The binder covered a mostly helical surface of a RiboL-PSP-HEPN domain-containing protein from unclassified Acidobacteriota, together with neighbouring proline-bearing loops. All structures and binding effects described here, however plausible, were computed and not measured.

Target sequence: MTDTLKSICEQYTYLNNPRFDFIPNELPRHREIILRDLKELVSAASDEAELEKTVTVLAGTLLEAVLYTFLQSQQDYIAGFGFSFNPEALLSRYVDIFNKSFQDVLPKAVLPNWVVEHRNLVHINRELNSPPDVCWHASRDMLKILNTLLGELSQFSSR

Starting binder sequence: GEFEVYDRFSKEETRSIYSDFSDFFLSVRDNMEEKLIEYLEERGIDYSEETLDRIISALDGSSSYLTAHESFYIYLLLVDLARRR

The predicted pose of the binder on its target:
């Protein structure tokens, strides 16, 4: 017996009540885009139709926007690990920089490599070469990961 | 086919097994090998050292040849073997 996407999403505090303290006030357009994308994700996850692929894709888009914004705001911090912020980089690069730079201070927010694989399901060739029922798994994974990430980032910024 | 083991489980079974495996993986921050051994032994799942290393490599991103979806596939094969005994 497994819960619906709607029931799962309703339990995720930071998806439903986000705190964007990690976004500098100097980046209001970034904040607008992230808020819009989060509202669209939650709306899709709340649909009775079980929009698993849609949720997976929207979650991947939101993850990238959140990482982009956070890494841009933390350019001096990641430079201490030998990285520079590149606005043209791929999601996989942002995940790599984030994990390597923040694994010691945000161990709970470390992103598994498969978040990139889940986002890539937007491409038909990737889904065709994935196990059956993959979007059921991926949608639920992405919601959990995003909720944890948003929570950890809000707490990091409040220090 | 390539994912034949999935035919030996119902959708509800694979979803439940995946949820448990994913919760474990998302909870582990260090000592992955030690914790994976404990996870498998608590569930009565036998494994070879090679199979253990393949799962760990895929889960911690050190393998260029395995994906997370393939890691779960390998795990599901182990579960299938364990319940056949």
């Amino acid at each position: 017996m497994t819960d619906t996407l709607k029931s799962i999403c309703e339990q995720y505090t930071y998806l439903n009540n986000p705190r964007f303290d990690f976004i500098p006030n100097e980046l209001p357009r970034h904040r607008e885009i992230i808020l819009r994308d989060l509202k669209e994700l939650v709306s899709a996850a709340s649909d009775e139709a079980e929009l698993e692929k849609t949720v997976t894709v929207l979650a991947g888009t939101l993850l990238e926007a959140v990482l982009y914004t956070f890494l841009q705001s933390q350019q001096d911090y990641i430079a201490g690990f030998g990285f520079s912020f590149n606005p043209e980089a791929l999601l996989s690069r942002y995940v790599d920089i984030f994990n390597k730079s923040f694994q010691d201070v945000l161990p709970k927010a470390v992103l598994p490599n498969w978040v990139v694989e889940h986002r890539n399901l937007v491409h038909i060739n990737r889904e065709l070469n994935s196990p059956p029922d993959v979007c059921w798994h991926a949608s639920r994974d992405m919601l959990k990961i995003l909720n944890t990430l948003l929570g950890e980032l809000s707490q990091f910024s409040s220090r | 086919g390539e994912f034949e083991v999935y035919d030996r489980f119902s959708k509800e079974e694979t979803r439940s097994i995946y949820s448990d495996f994913s919760d474990f993986f998302l909870s582990v921050r260090d000592n992955m090998e030690e914790k994976l051994i404990e996870y498998l032994e608590e569930r009565g799942i036998d494994y070879s050292e090679e199979t253990l290393d393949r799962i760990i490599s895929a889960l911690d991103g050190s393998s260029s040849y395995l994906t997370a979806h393939e890691s779960f596939y390998i795990y599901l094969l182990l579960v299938d073997l364990a319940r056949r005994r």

The binder was an 85-residue miniprotein, so every residue numbered above 100 belonged to the target. Swaps were made only in the binder, each time on the best design so far, beginning with the starting sequence.

## Round 1

The swaps were p.Asp23Leu and p.Thr67Phe. Asp23, in helix 2, had formed a salt bridge with target Lys144, and the loop residue Thr67 had rested against Glu117. Together they rendered the binder less sticky toward the target in the prediction, and were dropped. No reliable bound arrangement emerged. Leucine cannot pair with a charge, and a phenyl ring may have been a poor neighbour for glutamate.

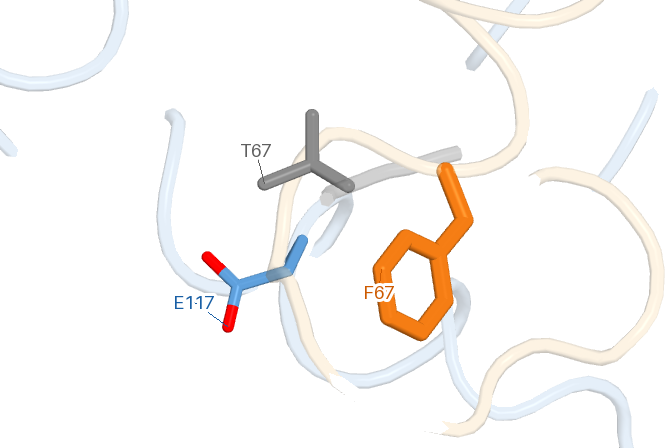
Close-up of p.Thr67Phe with target Glu117, showing the old side chain in gray, the new one in orange and the target in blue. Each close-up shows one of several predicted models, with close polar atoms joined by dashes; the discussion ignores those that don't recur across predictions.

## Round 2

This round combined p.Tyr18Gln, p.Arg29Leu and p.Gly61Leu. Tyr18, in helix 2, had packed against His137 and Asp141 and hydrogen-bonded to the latter. In the loops, Arg29 had lain against Pro107 and bonded to its backbone, while Gly61 had grazed Asn113. The complex was predicted to form less readily, and its geometry was uncertain. Losing the tyrosine ring or the arginine's hydrogen bond could have been responsible.

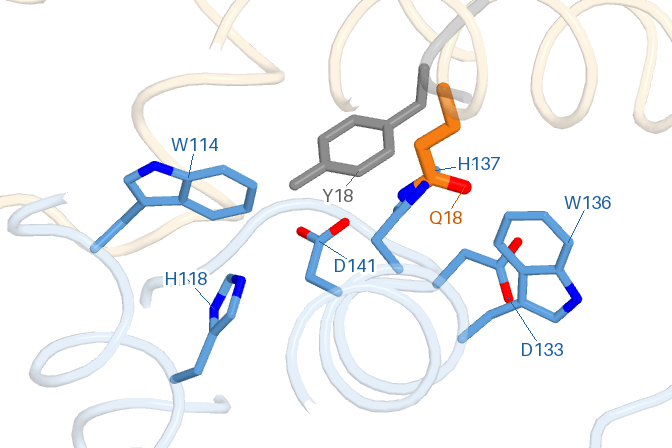
p.Tyr18Gln laid onto the earlier design's pose, near target Trp114, His137 and Asp141.

## Round 3

The swaps p.Tyr6Met and p.His69Ser replaced rings in helices 1 and 5. Tyr6 had leaned on Pro131 and Pro132, and His69 on Pro131 and Val134. Built from the starting design, this variant was the weaker predicted binder and could not be placed with confidence. Aromatic rings stack well on proline, so removing both from around Pro131 plausibly loosened the hold on that loop.

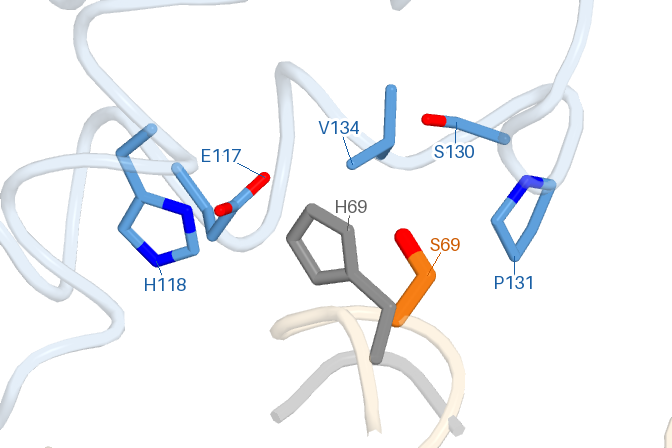
p.His69Ser with target His118, Pro131 and Val134.

## Round 4

Here p.Phe3Leu accompanied p.Ala68His. Phe3, in a loop, had covered Ser130, Pro131 and Pro132. Ala68, in helix 5, had touched Trp114 and hydrogen-bonded through its backbone to Glu117. The pair made the modelled binder less sticky, leaving no dependable picture of the interface. Leucine lacks a flat face for the prolines, and histidine may have been too polar beside Trp114.

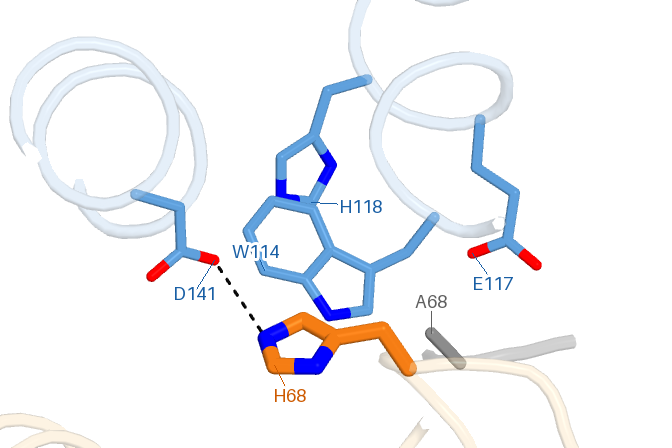
p.Ala68His with target Trp114, Glu117, His118 and Asp141.

## Round 5

Both p.Tyr18Asn and p.Leu26Asp fell in helix 2. Tyr18 had engaged His137 and Asp141, while Leu26 had nestled against Pro112, Lys144 and Ile145. With these swaps, the complex was expected to form less readily, and its arrangement was unresolved. Asparagine was probably too short to stand in for tyrosine, and aspartate brought a charge to a largely nonpolar patch.

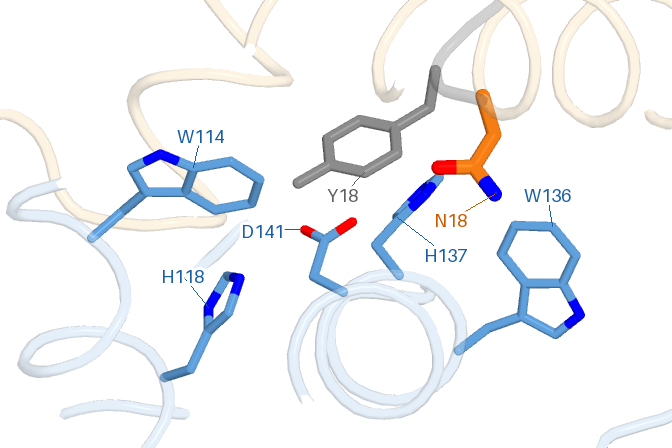
p.Tyr18Asn laid onto the earlier design's pose, near target Trp136, His137 and Asp141.

## Round 6

The swaps were p.Glu12Asn, p.Thr14Asn and p.Arg29Asp. In helix 2, Glu12 had only brushed target Met1, and Thr14 had brushed His137. Arg29 had held Pro107. The resulting variant was computed to be a weaker binder than its parent, with no trustworthy placement. Aspartate cannot donate a hydrogen bond as arginine does, and the asparagines may also have destabilized the helix.

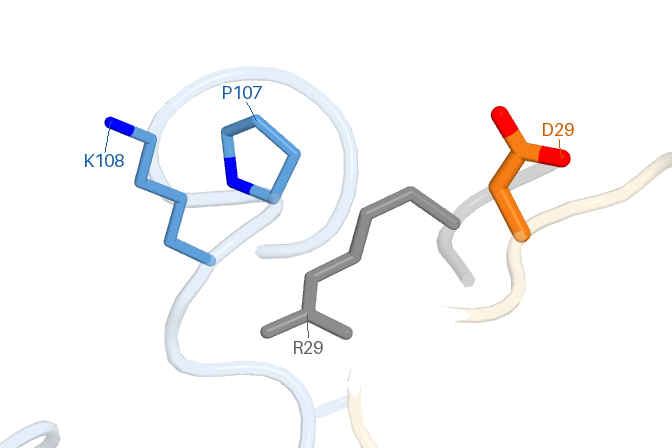
p.Arg29Asp laid onto the earlier design's pose, with target Pro107 and Lys108.

## Round 7

This round paired p.Phe3Tyr with p.Ser22Gly. Phe3 had lain across Ser130 to Pro132, and Ser22, in helix 2, had hydrogen-bonded to Asp141. The swaps left the binder less sticky in the prediction, and its position on the target was doubtful. Tyrosine preserved the ring, so suspicion fell more on glycine, which has no hydroxyl and tends to weaken helices.

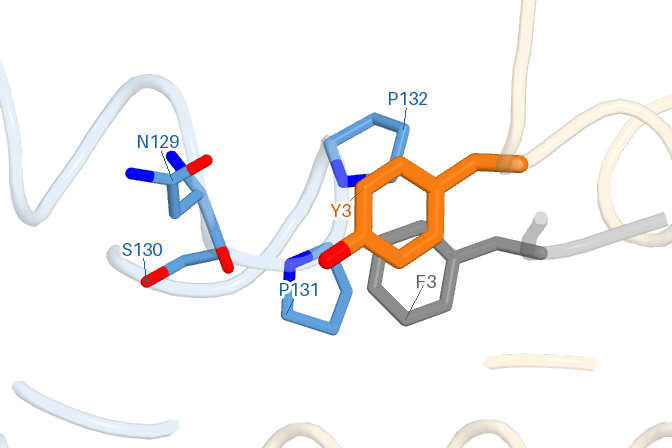
p.Phe3Tyr with target Asn129, Ser130, Pro131 and Pro132.

## Round 8

The binder received p.Tyr6Ala, p.Arg29Lys and p.Asp60Glu. Tyr6 had contacted Pro131 and Pro132, Arg29 had contacted Pro107, and Asp60, in helix 4, had skimmed Asn113. The complex was predicted to form less readily, without a well-defined binding mode. The latter two swaps conserved charge, making the lost tyrosine ring a likely cause, though it was not tested alone. The starting sequence remained the best design so far.

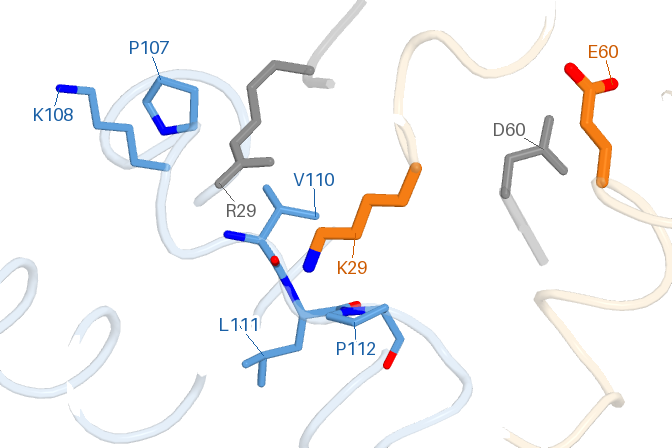
p.Arg29Lys and p.Asp60Glu laid onto the earlier design's pose, near target Pro107, Lys108 and Pro112.

## Round 9

The swaps p.Phe25Met and p.Ala68Phe flanked target Trp114. Phe25, in helix 2, had packed against it and Pro112, while Ala68 had touched it and bonded to Glu117. This variant was by far the stronger predicted binder and became the best design so far, carrying both swaps forward.

Met25 kept Trp114 but left Pro112, and Phe68 retained both of alanine's interactions. Along helix 2, Lys11 now touched Asp133, Arg15 formed a salt bridge with target Glu52, and the Ser19 backbone bonded to Arg140. A larger nonpolar face at position 68, with flexible methionine nearby, may have seated the binder better around the tryptophan. Neither swap was isolated.

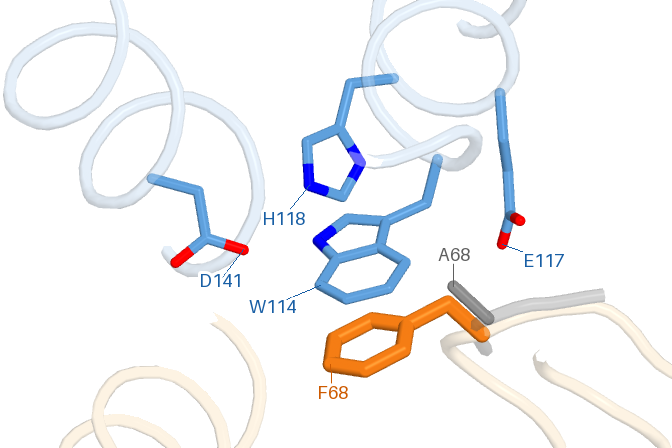
p.Ala68Phe with target Trp114, Glu117, His118 and Asp141.

## Round 10

This round combined p.Ile17Leu, p.Met32Ile and p.Phe68Ala. Ile17 and Met32, in helices 2 and 3, had made no lasting target contact, whereas Phe68 had engaged Trp114 and Glu117. The swaps rendered the modelled binder far less sticky and were discarded.

Ala68 still touched Trp114 but lost the bond to Glu117. The bridge from Arg15 to target Glu52 and the bonds from Ser19 to Arg140 also disappeared. Positions 17 and 32 stayed off the interface, which pointed to the missing phenyl ring, although altered packing within the binder could have contributed.

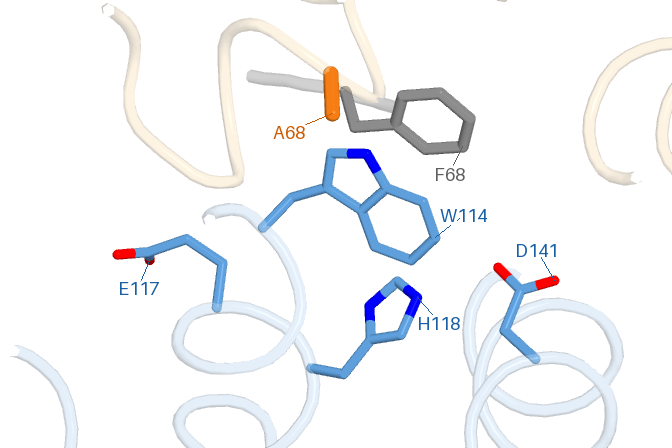
p.Phe68Ala with target Trp114, Glu117, His118 and Asp141.

## Round 11

Here p.Phe3Tyr was joined by p.Thr14Val. Phe3 had covered Ser130 to Pro132, and Thr14 had made glancing contact with His137. The complex was predicted to form about as readily as before, so neither swap was retained.

Tyr3 kept its packing and added a hydrogen bond to the Asn129 backbone, while Val14 remained peripheral. Elsewhere, the binder's His69 lost a hydrogen bond to His118, perhaps offsetting the gain.

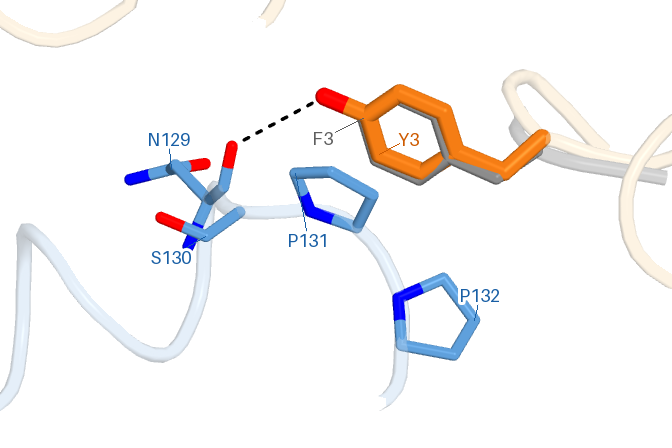
p.Phe3Tyr with target Asn129 through Pro132.

## Round 12

The swaps were p.Phe3Tyr, p.Glu70Lys and p.Ser71Ala. Phe3 had rested on the proline loop, while Glu70 and Ser71, in helix 5, had no persistent target contacts. The variant was computed to be the stronger binder, and all three swaps entered the best design so far.

Tyr3 again bonded to the Asn129 backbone. Lys70 just reached Asn129, Ala71 stayed clear of the target, and the binder's Leu59 lost contact with Trp114. Since Tyr3 had brought no net gain alongside Val14, the helix 5 swaps may have mattered, through altered charge or alanine's preference for helices. The contacts alone did not settle this.

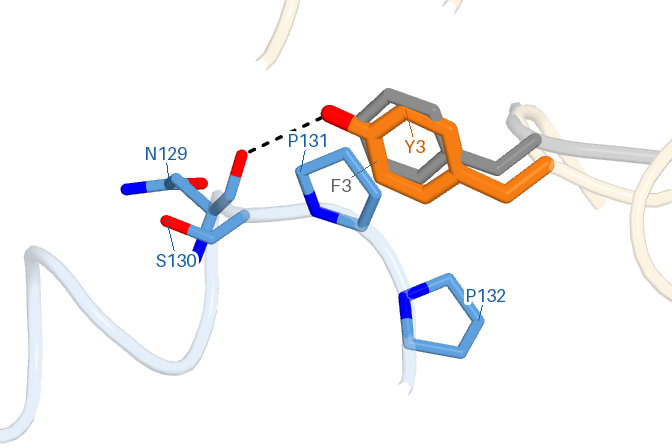
p.Phe3Tyr beside target Asn129, Ser130, Pro131 and Pro132.

## Round 13

The binder received p.Ser19Asp, p.Asn31Gly and p.His69Tyr. Ser19 had hydrogen-bonded to Arg140, and the loop residue Asn31 had no stable target partner. His69 had packed against His118, Pro131 and Val134 and bonded to His118. The swaps made the binder much less sticky in the prediction and were set aside.

Asp19 touched Trp136 instead of pairing with Arg140, and Gly31 remained off the interface. Tyr69 kept histidine's contacts and added Glu117. However, Tyr3 left Pro132, and Glu12 and Arg15 left target Thr2, although Arg15 gained His137. The bulkier ring may have shifted the binder, or Asp19 may have been repelled by nearby target acids.

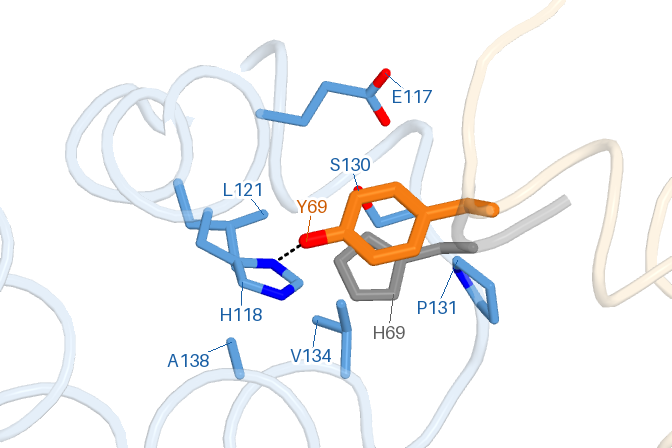
p.His69Tyr with target Glu117, His118, Pro131 and Val134.

## Round 14

This round brought together p.Thr14Ile, p.Ser19Asp and p.Phe68Ile. Thr14 had skirted His137, Ser19 had bonded to Arg140, and Phe68 had engaged Trp114 and Glu117. The complex was expected to form far less readily, and no convincing arrangement was found. Branched isoleucine probably matched the tryptophan less well than a flat ring, but Asp19, shared with the previous variant, was also suspect.

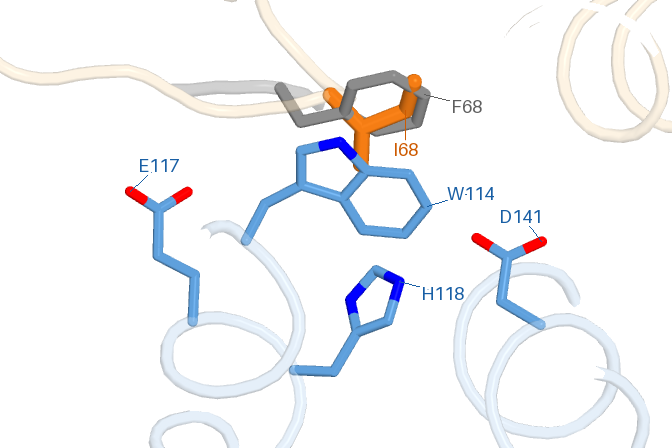
p.Phe68Ile with target Trp114, Glu117, His118 and Asp141.

## Round 15

The swaps were p.Glu12Ala and p.Tyr18Leu. Glu12 had packed against target Thr2, and Tyr18 had engaged His137 and Asp141. Built from the best design so far, this variant was a much weaker predicted binder.

Ala12 lost steady contact, and Leu18 kept His137 but lost Asp141. Ser22 and Phe68 gained contacts with His137, yet Lys11 left Asp133, and Arg15 left target Thr2 and Glu52. The beginning of helix 2 appeared to have loosened. Taken with the glutamine and asparagine variants, this suggested that position 18 needed both a ring and a far-reaching hydroxyl.

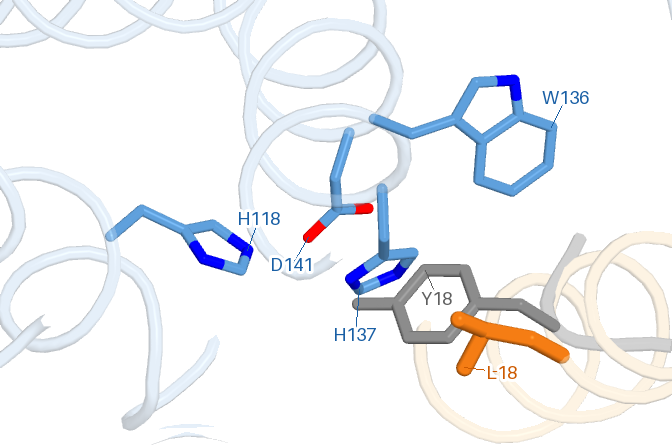
p.Tyr18Leu with target His118, Trp136, His137 and Asp141.

## Round 16

The swaps p.Thr14Ser, p.Asp23Tyr and p.Leu26Val all lay in helix 2. Thr14 had grazed His137, Asp23 had formed salt bridges with Arg140 and Lys144, and Leu26 had packed against Pro112, Trp114, Lys144 and Ile145. They rendered the modelled binder far less sticky, with no reliable placement, and were rejected. Tyrosine removed the charge pairing, and valine was probably too short to fill leucine's space.

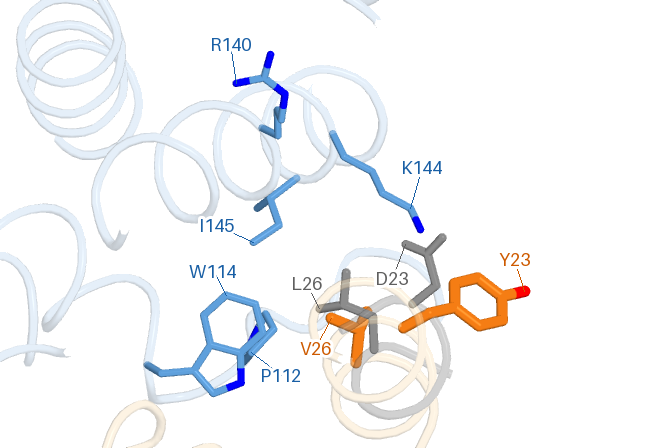
p.Leu26Val and p.Asp23Tyr with target Pro112, Trp114, Arg140, Lys144 and Ile145.

## The resulting design

The best design overall came from round 12 and carried p.Phe3Tyr, p.Phe25Met, p.Ala68Phe, p.Glu70Lys and p.Ser71Ala. It was predicted to bind far better than the starting design, through a confidently modelled interface.

Final binder sequence: GEYEVYDRFSKEETRSIYSDFSDFMLSVRDNMEEKLIEYLEERGIDYSEETLDRIISALDGSSSYLTFHKAFYIYLLLVDLARRR

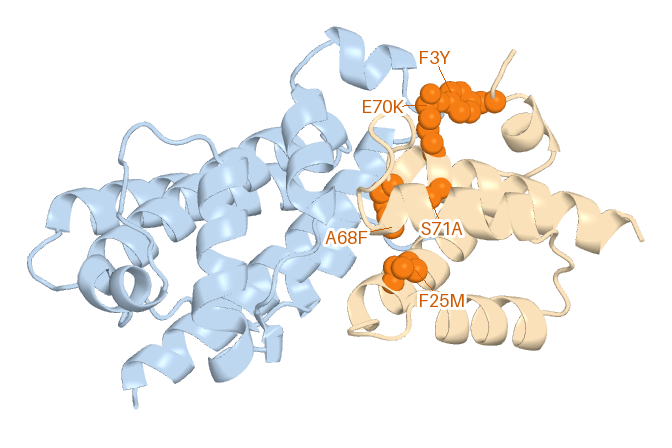
The whole final complex, with the target in pale blue, the binder in pale orange and side chains that differ from the start as orange spheres.

Because swaps were always combined, preferences at individual positions remained inferences. The predictions favored nonpolar packing around target Trp114, supplied by binder Met25, Leu26 and Phe68. They also favored rings at binder positions 3, 6 and 69 against the Pro131 loop, with histidine at 69. Along helix 2, the preferred polar partners were Arg15 for target Glu52 and Asp133, Tyr18 and Ser22 for Asp141, Ser19 for Arg140, and Asp23 for Arg140 and Lys144.

The predictions disfavored designs that removed those rings, shortened or charged Leu26, neutralized Asp23, placed aspartate at 19 or tyrosine at 69, or substituted alanine, histidine or isoleucine for phenylalanine at 68.